User: A tryptophan sits on a strand of my target, a bacterial DUF192 domain-containing protein. I have a 63-residue minibinder to refine against it.

Target: MSGGPGHSKQRIALVGSLLWILACGASDTLLPSTPSKPEGSARIQGQSIALELARTPQEQALGLGQRDGLAWGHGMLFVYEEPQFHRFWMKDMRFDIDILWIREGRIVDISHNVRHRPGSTGDQVSPRELADQVLELPAGYAAAQGLRLGHRVDIAILKND

Starting binder: PEIPFKDEEHEREFNRLARRVLRRYEENGSSGEPAYEIFYLEDRPYYLYYDEEEGRLRLELVE

This is the structural model for those sequences.
Amino acid sequence: MSGGPGHSKQRIALVGSLLWILACGASDTLLPSTPSKPEGSARIQGQSIALELARTPQEQALGLGQRDGLAWGHGMLFVYEEPQFHRFWMKDMRFDIDILWIREGRIVDISHNVRHRPGSTGDQVSPRELADQVLELPAGYAAAQGLRLGHRVDIAILKND
Amino acid sequence: PEIPFKDEEHEREFNRLARRVLRRYEENGSSGEPAYEIFYLEDRPYYLYYDEEEGRLRLELVE
């Protein structure tokens, strides 16, 4: 008996479409906790991006999971000591993202419009090249800003005192 | 977020299974049940298969 995964897909939960009931002006409910002060910035093609960092394995496994959104011009930077073919998924995500795969300060691959699915791991993606940094951005950001392979990504990480 | 592989050997096993799934898909096409592998993450079993509609490999919790 073939009980393969293609037959047991979870139903898309309509509840997910209401997770962000805070359309501007539709409710007094505050947006979900936004990240604290930016931990760094990225500059790409003259555009600045405020960064949170995912450094520890736990932070990298959580990513932007369980958040209600990601503001335009904001991103999460994953930093690694060694280049790798990273495997990313959309587990616990509530919104779609773009992913920039970066090596030695340049974009080496872009995954556009990586989709979440409520109650599921969503899309799984990997770069076509080794990457030493990964940048998660709002879905559509890379296309809107004309980002392409080879563009420089200038990262500045803020020091703590 | 990053898939939480236990270590590099665990990730290499994933890569090997993923390539095997893609190879079987190429050999069989969509002529029946999708080819899949079972892969454990955080001690839970997942189906690893090629989702033809999405054109991607997918992990789905076995339940």

Expert: However plausible they look, the structures and binding effects here are predictions, not measurements. Each candidate is compared with the template, meaning the best design so far.

User: In the model, does the binder swap Glu2→Pro tighten or loosen the complex?

Expert: It tightens the modelled complex and becomes the template. The starting binder has no reliable placement, whereas Pro2, in the N-terminal loop, nestles against the target's Gln60, Phe78 and Phe88. A rigid, nonpolar ring probably suits those aromatics better than a carboxylate.

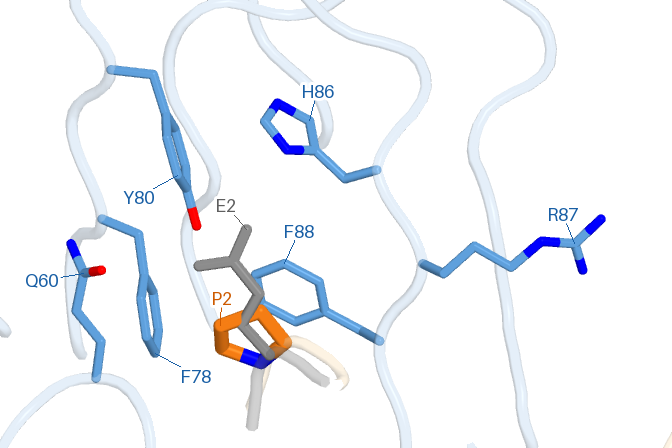
Glu2→Pro near the target's Gln60, Phe78 and Phe88, with the old side chain gray, the new one orange and target residues blue. Only one of the repeated predictions is pictured each time, with dashes for its possible hydrogen bonds; the text counts only contacts that most of the models share.

User: Should I expect Ala35→Lys to boost binding?

Expert: No, expect little change, so the template stays. Neither side chain at this loop position holds a lasting contact with the target.

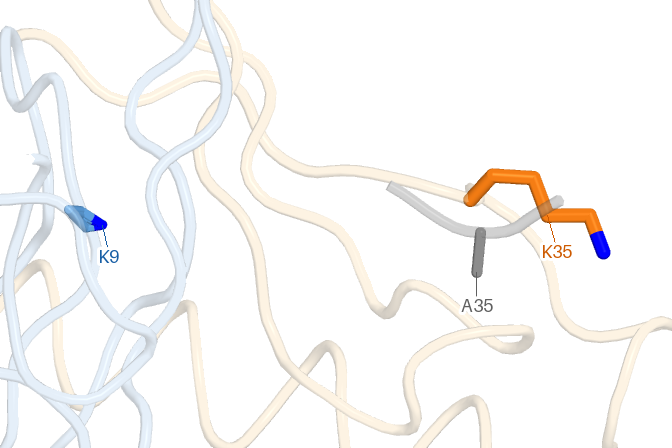
Ala35→Lys with the target's Lys9.

User: Is Arg58→Asp bad news for binding?

Expert: No, the prediction is neutral, and Arg58 stays. On the binder's third strand, it lies against the target's like-charged Arg117 and hydrogen-bonds to Ser120. Aspartate trades those contacts for a salt bridge with Arg117, and the changes may cancel.

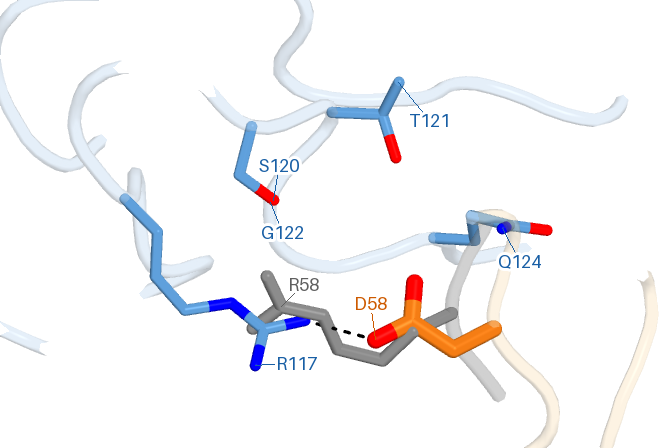
Arg58→Asp with the target's Arg117 and Ser120.

User: Does Glu11→Asn make a better or a worse binder?

Expert: A worse one in the prediction, so it is dropped. Glu11, on the binder's first helix, only grazes the target's Phe85 and Arg87, yet with asparagine the placement becomes uncertain. Losing a negative charge near Arg87 might matter, but such light contacts explain little.

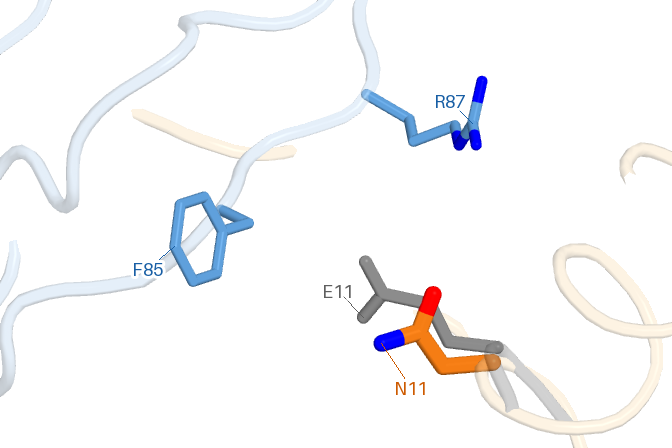
Glu11→Asn laid onto the earlier pose, with the target's Phe85 and Arg87.

User: Does Ile3→Tyr count as a gain-of-binding variant?

Expert: No, it loses predicted binding and is set aside. Ile3, in the N-terminal loop, makes a backbone-to-backbone hydrogen bond with the target's Arg87 and rests against Arg87, Trp89 and Gln124. With tyrosine there is no dependable pose, perhaps because the ring is too bulky.

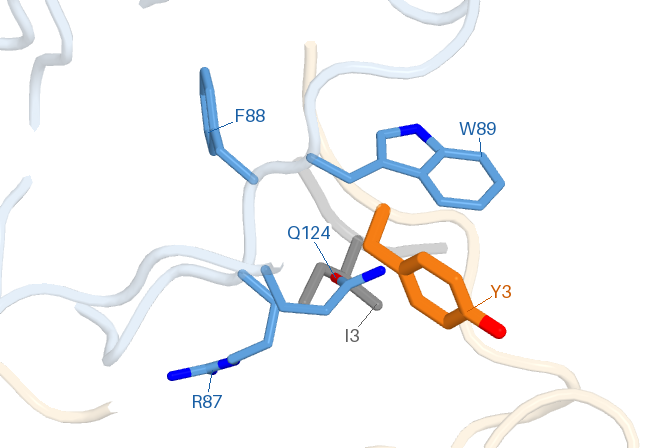
Ile3→Tyr with the target's Arg87, Trp89 and Gln124.

User: Does Phe14→Arg/Tyr49→Phe/Arg58→Leu tighten or loosen the modelled complex?

Expert: Neither; it is predicted to hold about as well, and the template stays. The binder shifts, and its helix position 14 moves from the target's Arg87 to Phe85. Leu58 gives up Arg117 and Ser120, while strand position 49 stays out of contact. The binder's Asn15 and Ala18 pick up Phe85 as its Leu41 and Tyr46 leave Trp89, so gains may balance losses.

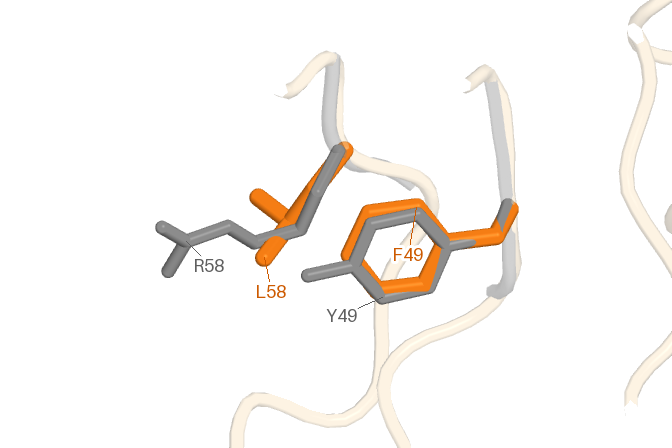
Arg58→Leu and Tyr49→Phe, with the old binder laid onto the new pose and no target residue close enough to draw.

User: Should I expect a boost from Pro2→Gly/Ile3→Phe?

Expert: No, expect a decline, so both are discarded. The model can no longer place the binder with confidence. Glycine removes the ring that meets the target's Phe78 and Phe88, and phenylalanine may crowd position 3 as tyrosine seems to. Either could be responsible.

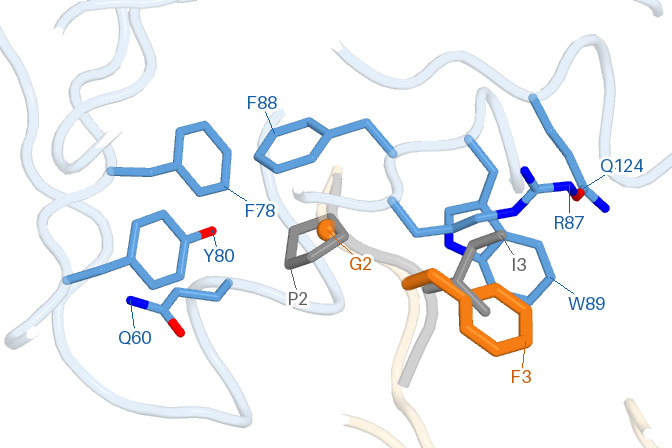
Pro2→Gly/Ile3→Phe with the target's Phe78, Arg87, Phe88 and Trp89.

User: Is Pro2→Tyr/Leu48→Tyr/Glu63→Gln bad news?

Expert: Yes, predicted binding suffers, and the template stands. The docking becomes unreliable. The binder's Leu48, on a strand, and Glu63, at its tail, have no steady contacts to lose. Suspicion therefore falls on replacing Pro2 beside the target's aromatics, though that swap is not isolated.

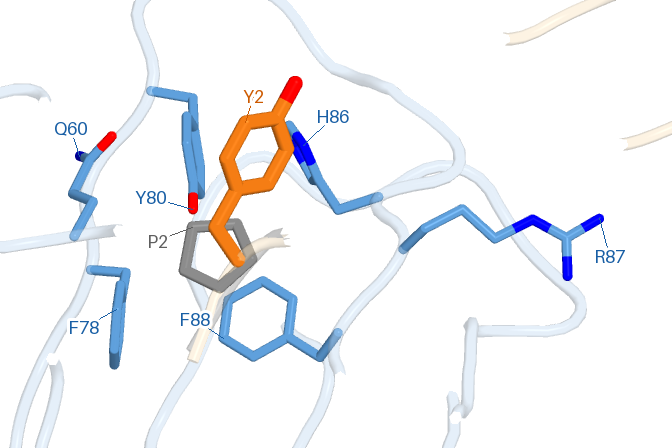
Pro2→Tyr with the target's Gln60, Phe78 and Phe88.

User: Is the binder better or worse with Ile3→Ala/Glu54→Arg?

Expert: Better in the model, and this becomes the template. Ala3 keeps the backbone bond to the target's Arg87 and still touches Arg87 and Trp89, though not Gln124. Loop position 54 loses both a salt bridge with the target's Arg115 and an unfavorable approach to Asp123.

The pose shifts: the binder's Pro4 backbone bonds to Arg87, Glu11 bonds to Gln84 and Phe14 reaches Phe85, while Leu41 and Tyr46 leave Trp89. A small residue at position 3 may let the loop settle, but neither swap can claim sole credit.

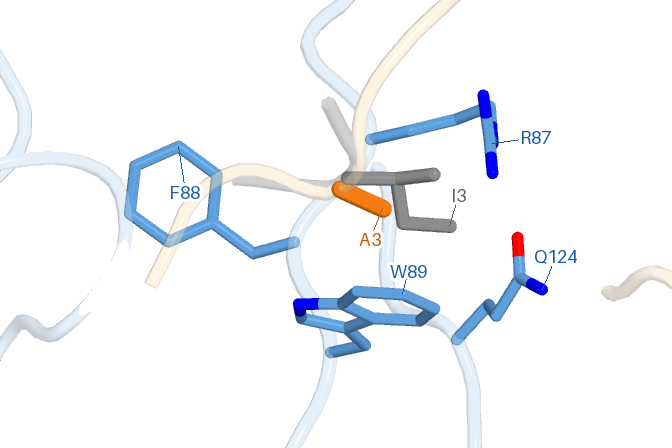
Ile3→Ala with the target's Arg87, Trp89 and Gln124.

User: Is Arg19→Tyr/Tyr50→Lys a gain-of-binding variant?

Expert: No, computed binding falls, so it is not kept. Helix position 19 leans on the target's Phe85 with either side chain. On the second strand, Lys50 loses the contact Tyr50 makes with the target's Arg128, plausibly because a positive charge is a poor partner for arginine. The bond from binder Glu11 to target Gln84 also disappears.

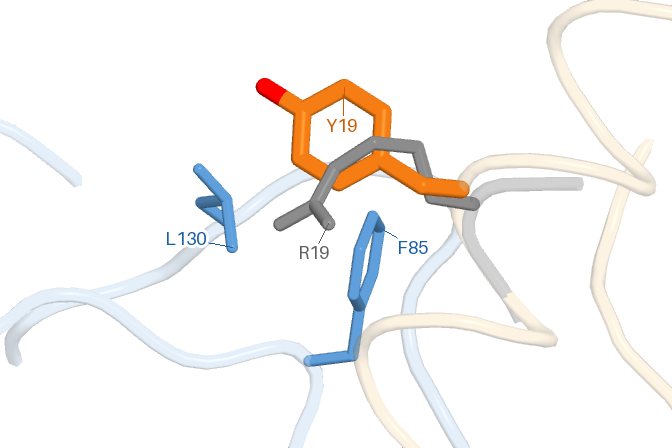
Arg19→Tyr with the target's Phe85 and Leu130.

User: Does Pro1→Ser/Phe5→Gln/Arg19→Met tighten or loosen the complex?

Expert: It loosens the modelled complex greatly and is rejected. The binder's Pro1 fits against the target's Leu62, Gly63, Trp89 and Met93. Serine keeps the backbone bond to Trp89 and adds hydrogen bonds to Ala61, Trp89 and Glu136, but loses that packing. Loop residue Phe5 lies on the target's Arg87, whereas glutamine only brushes Arg87 and Gln84. Met19 still meets Phe85. The new polar contacts, including a salt bridge from binder Glu11 to Arg87, apparently cannot replace the two rings.

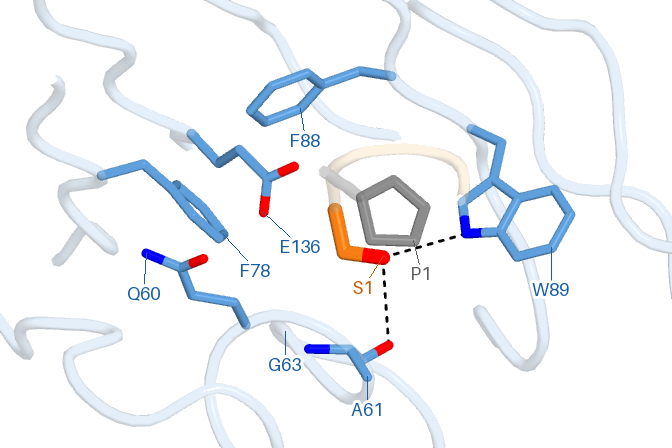
Pro1→Ser with the target's Ala61, Gly63, Trp89 and Glu136.

User: Should I expect Phe5→Leu/Leu41→Ile/Leu59→Val to boost binding?

Expert: No, expect a steep decline; the template stays. No trustworthy pose remains. The binder's strand residues Leu41 and Leu59 only skim the target's Arg87 and Gln124, so Phe5 is the likelier loss. An aromatic face can lie against arginine in a way leucine cannot, though the other swaps may contribute.

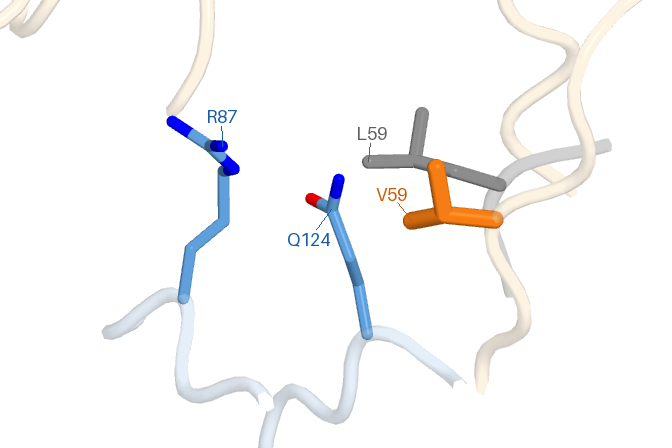
Leu59→Val laid onto the earlier pose, with the target's Arg87 and Gln124.

User: Is Pro1→Leu/Phe5→Leu/Phe14→Met bad news?

Expert: Yes, predicted binding suffers badly, and these swaps are dropped. The binder's position is again uncertain. Three rings go at once: Pro1 from the target's Trp89, Phe5 from Arg87, and Phe14 from Phe85 and Arg87. The replacements are all nonpolar, which suggests that shape matters as well as hydrophobicity.

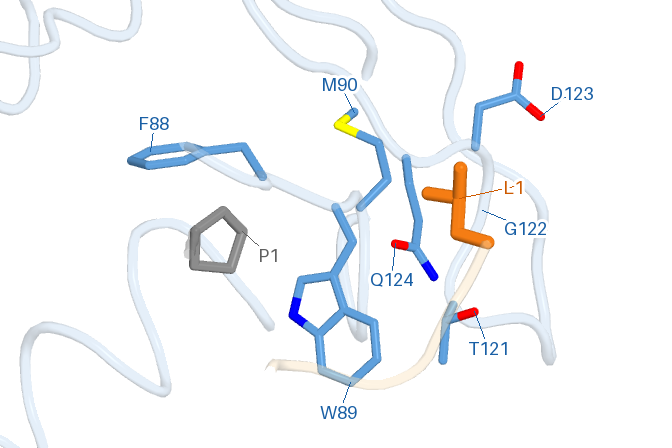
Pro1→Leu laid onto the earlier pose, with the target's Phe88, Trp89 and Met90.

User: Does Glu8→Lys make a better or a worse binder?

Expert: A better one by prediction, and it becomes the template. Neither residue at this helix position touches the target steadily, so the contacts do not explain the gain.

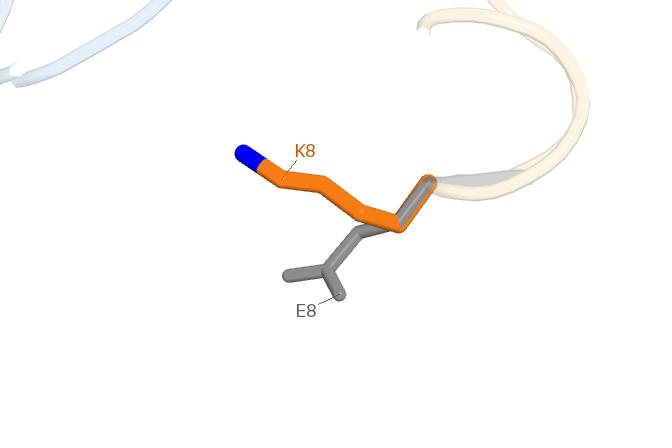
Glu8→Lys, with the old binder laid onto the new pose and no target residue close enough to draw.

User: Does Phe39→Gln/Arg56→Asn/Leu59→Asn gain binding?

Expert: No, it loses modelled binding and is not carried forward. Strand position 39 grazes the target's Arg87 either way. On the third strand, light contacts give way to hydrogen bonds, from Asn56 to the target's Ser111 and from Asn59 to Gln124. But the binder shifts, its Glu11 and Asn15 let go of the target's Gln84 and Phe85, and its Glu60 nears the like-charged Asp123. Those costs may outweigh the new bonds.

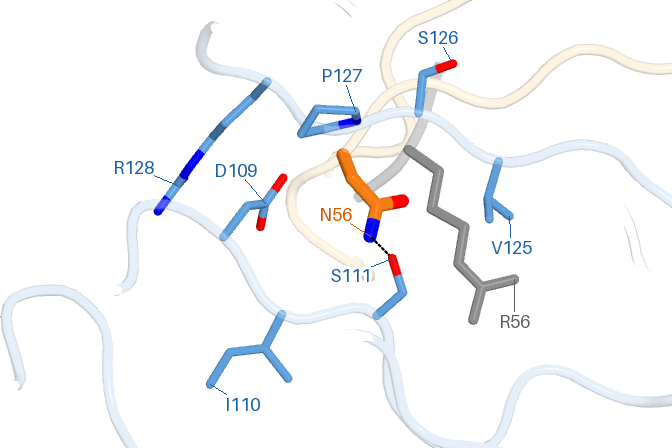
Arg56→Asn with the target's Ser111, Val125 and Ser126.

User: Does Ala18→Val/Ser30→Glu/Tyr40→Asp tighten or loosen the complex?

Expert: It tightens the predicted complex and becomes the template. Helix position 18 keeps its contact with the target's Phe85, now through a larger nonpolar group. Loop position 30 and strand position 40 stay out of contact. As the pose shifts, binder Leu22 meets target Leu130, Leu48 reaches Phe85, and Arg56 bonds to the Ser126 backbone.

Binder Glu11 and Asn15 lose their hold on Gln84 and Phe85 here too, so that loss alone need not hurt. Extra nonpolar packing may compensate, although no single swap is isolated.

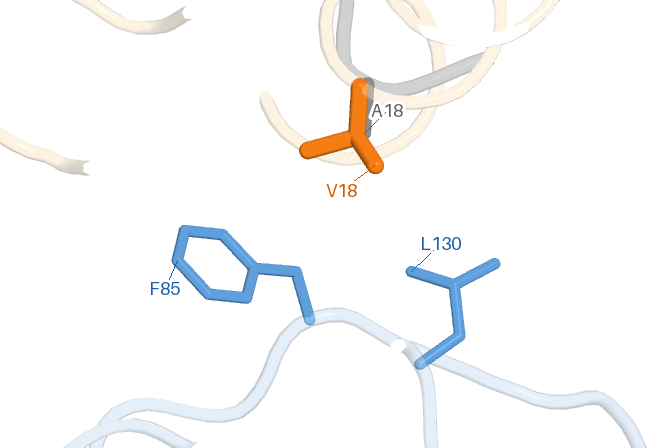
Ala18→Val, with the old binder laid onto the new pose, beside the target's Phe85 and Leu130.

User: Which design comes out best overall?

Expert: That last candidate, which carries Glu2→Pro/Ile3→Ala/Glu8→Lys/Ala18→Val/Ser30→Glu/Tyr40→Asp/Glu54→Arg. It is predicted to bind far better than the start, with a confidently modelled interface.

Final binder: PPAPFKDKEHEREFNRLVRRVLRRYEENGESGEPAYEIFDLEDRPYYLYYDEERGRLRLELVE

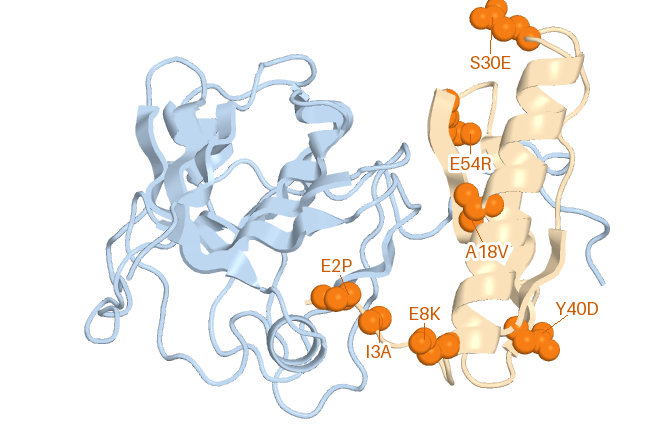
The whole final complex, with the target pale blue, the binder pale orange and side chains that differ from the start as orange spheres.

User: What does this target want from a binder?

Expert: The predictions favor an N-terminal loop whose backbone hydrogen-bonds to the target's Arg87 and Trp89. That loop does best with Pro1 against Leu62, Trp89 and Met93, Pro2 against Phe78 and Phe88, a small residue at position 3, and aromatic Phe5 on Arg87. They also favor nonpolar cover for the target's Phe85 and Leu130, supplied by the binder's Phe14, Val18, Leu22, Leu48, Leu57 and Leu59. Of these preferences, only proline at position 2 rests on a gain from a lone swap.

The predictions argue against aromatics at binder position 3, asparagine at 11, and trading ring packing for extra hydrogen bonds. Above all, they favor keeping Phe5, which is replaced, alongside other swaps, in every candidate with a large predicted loss.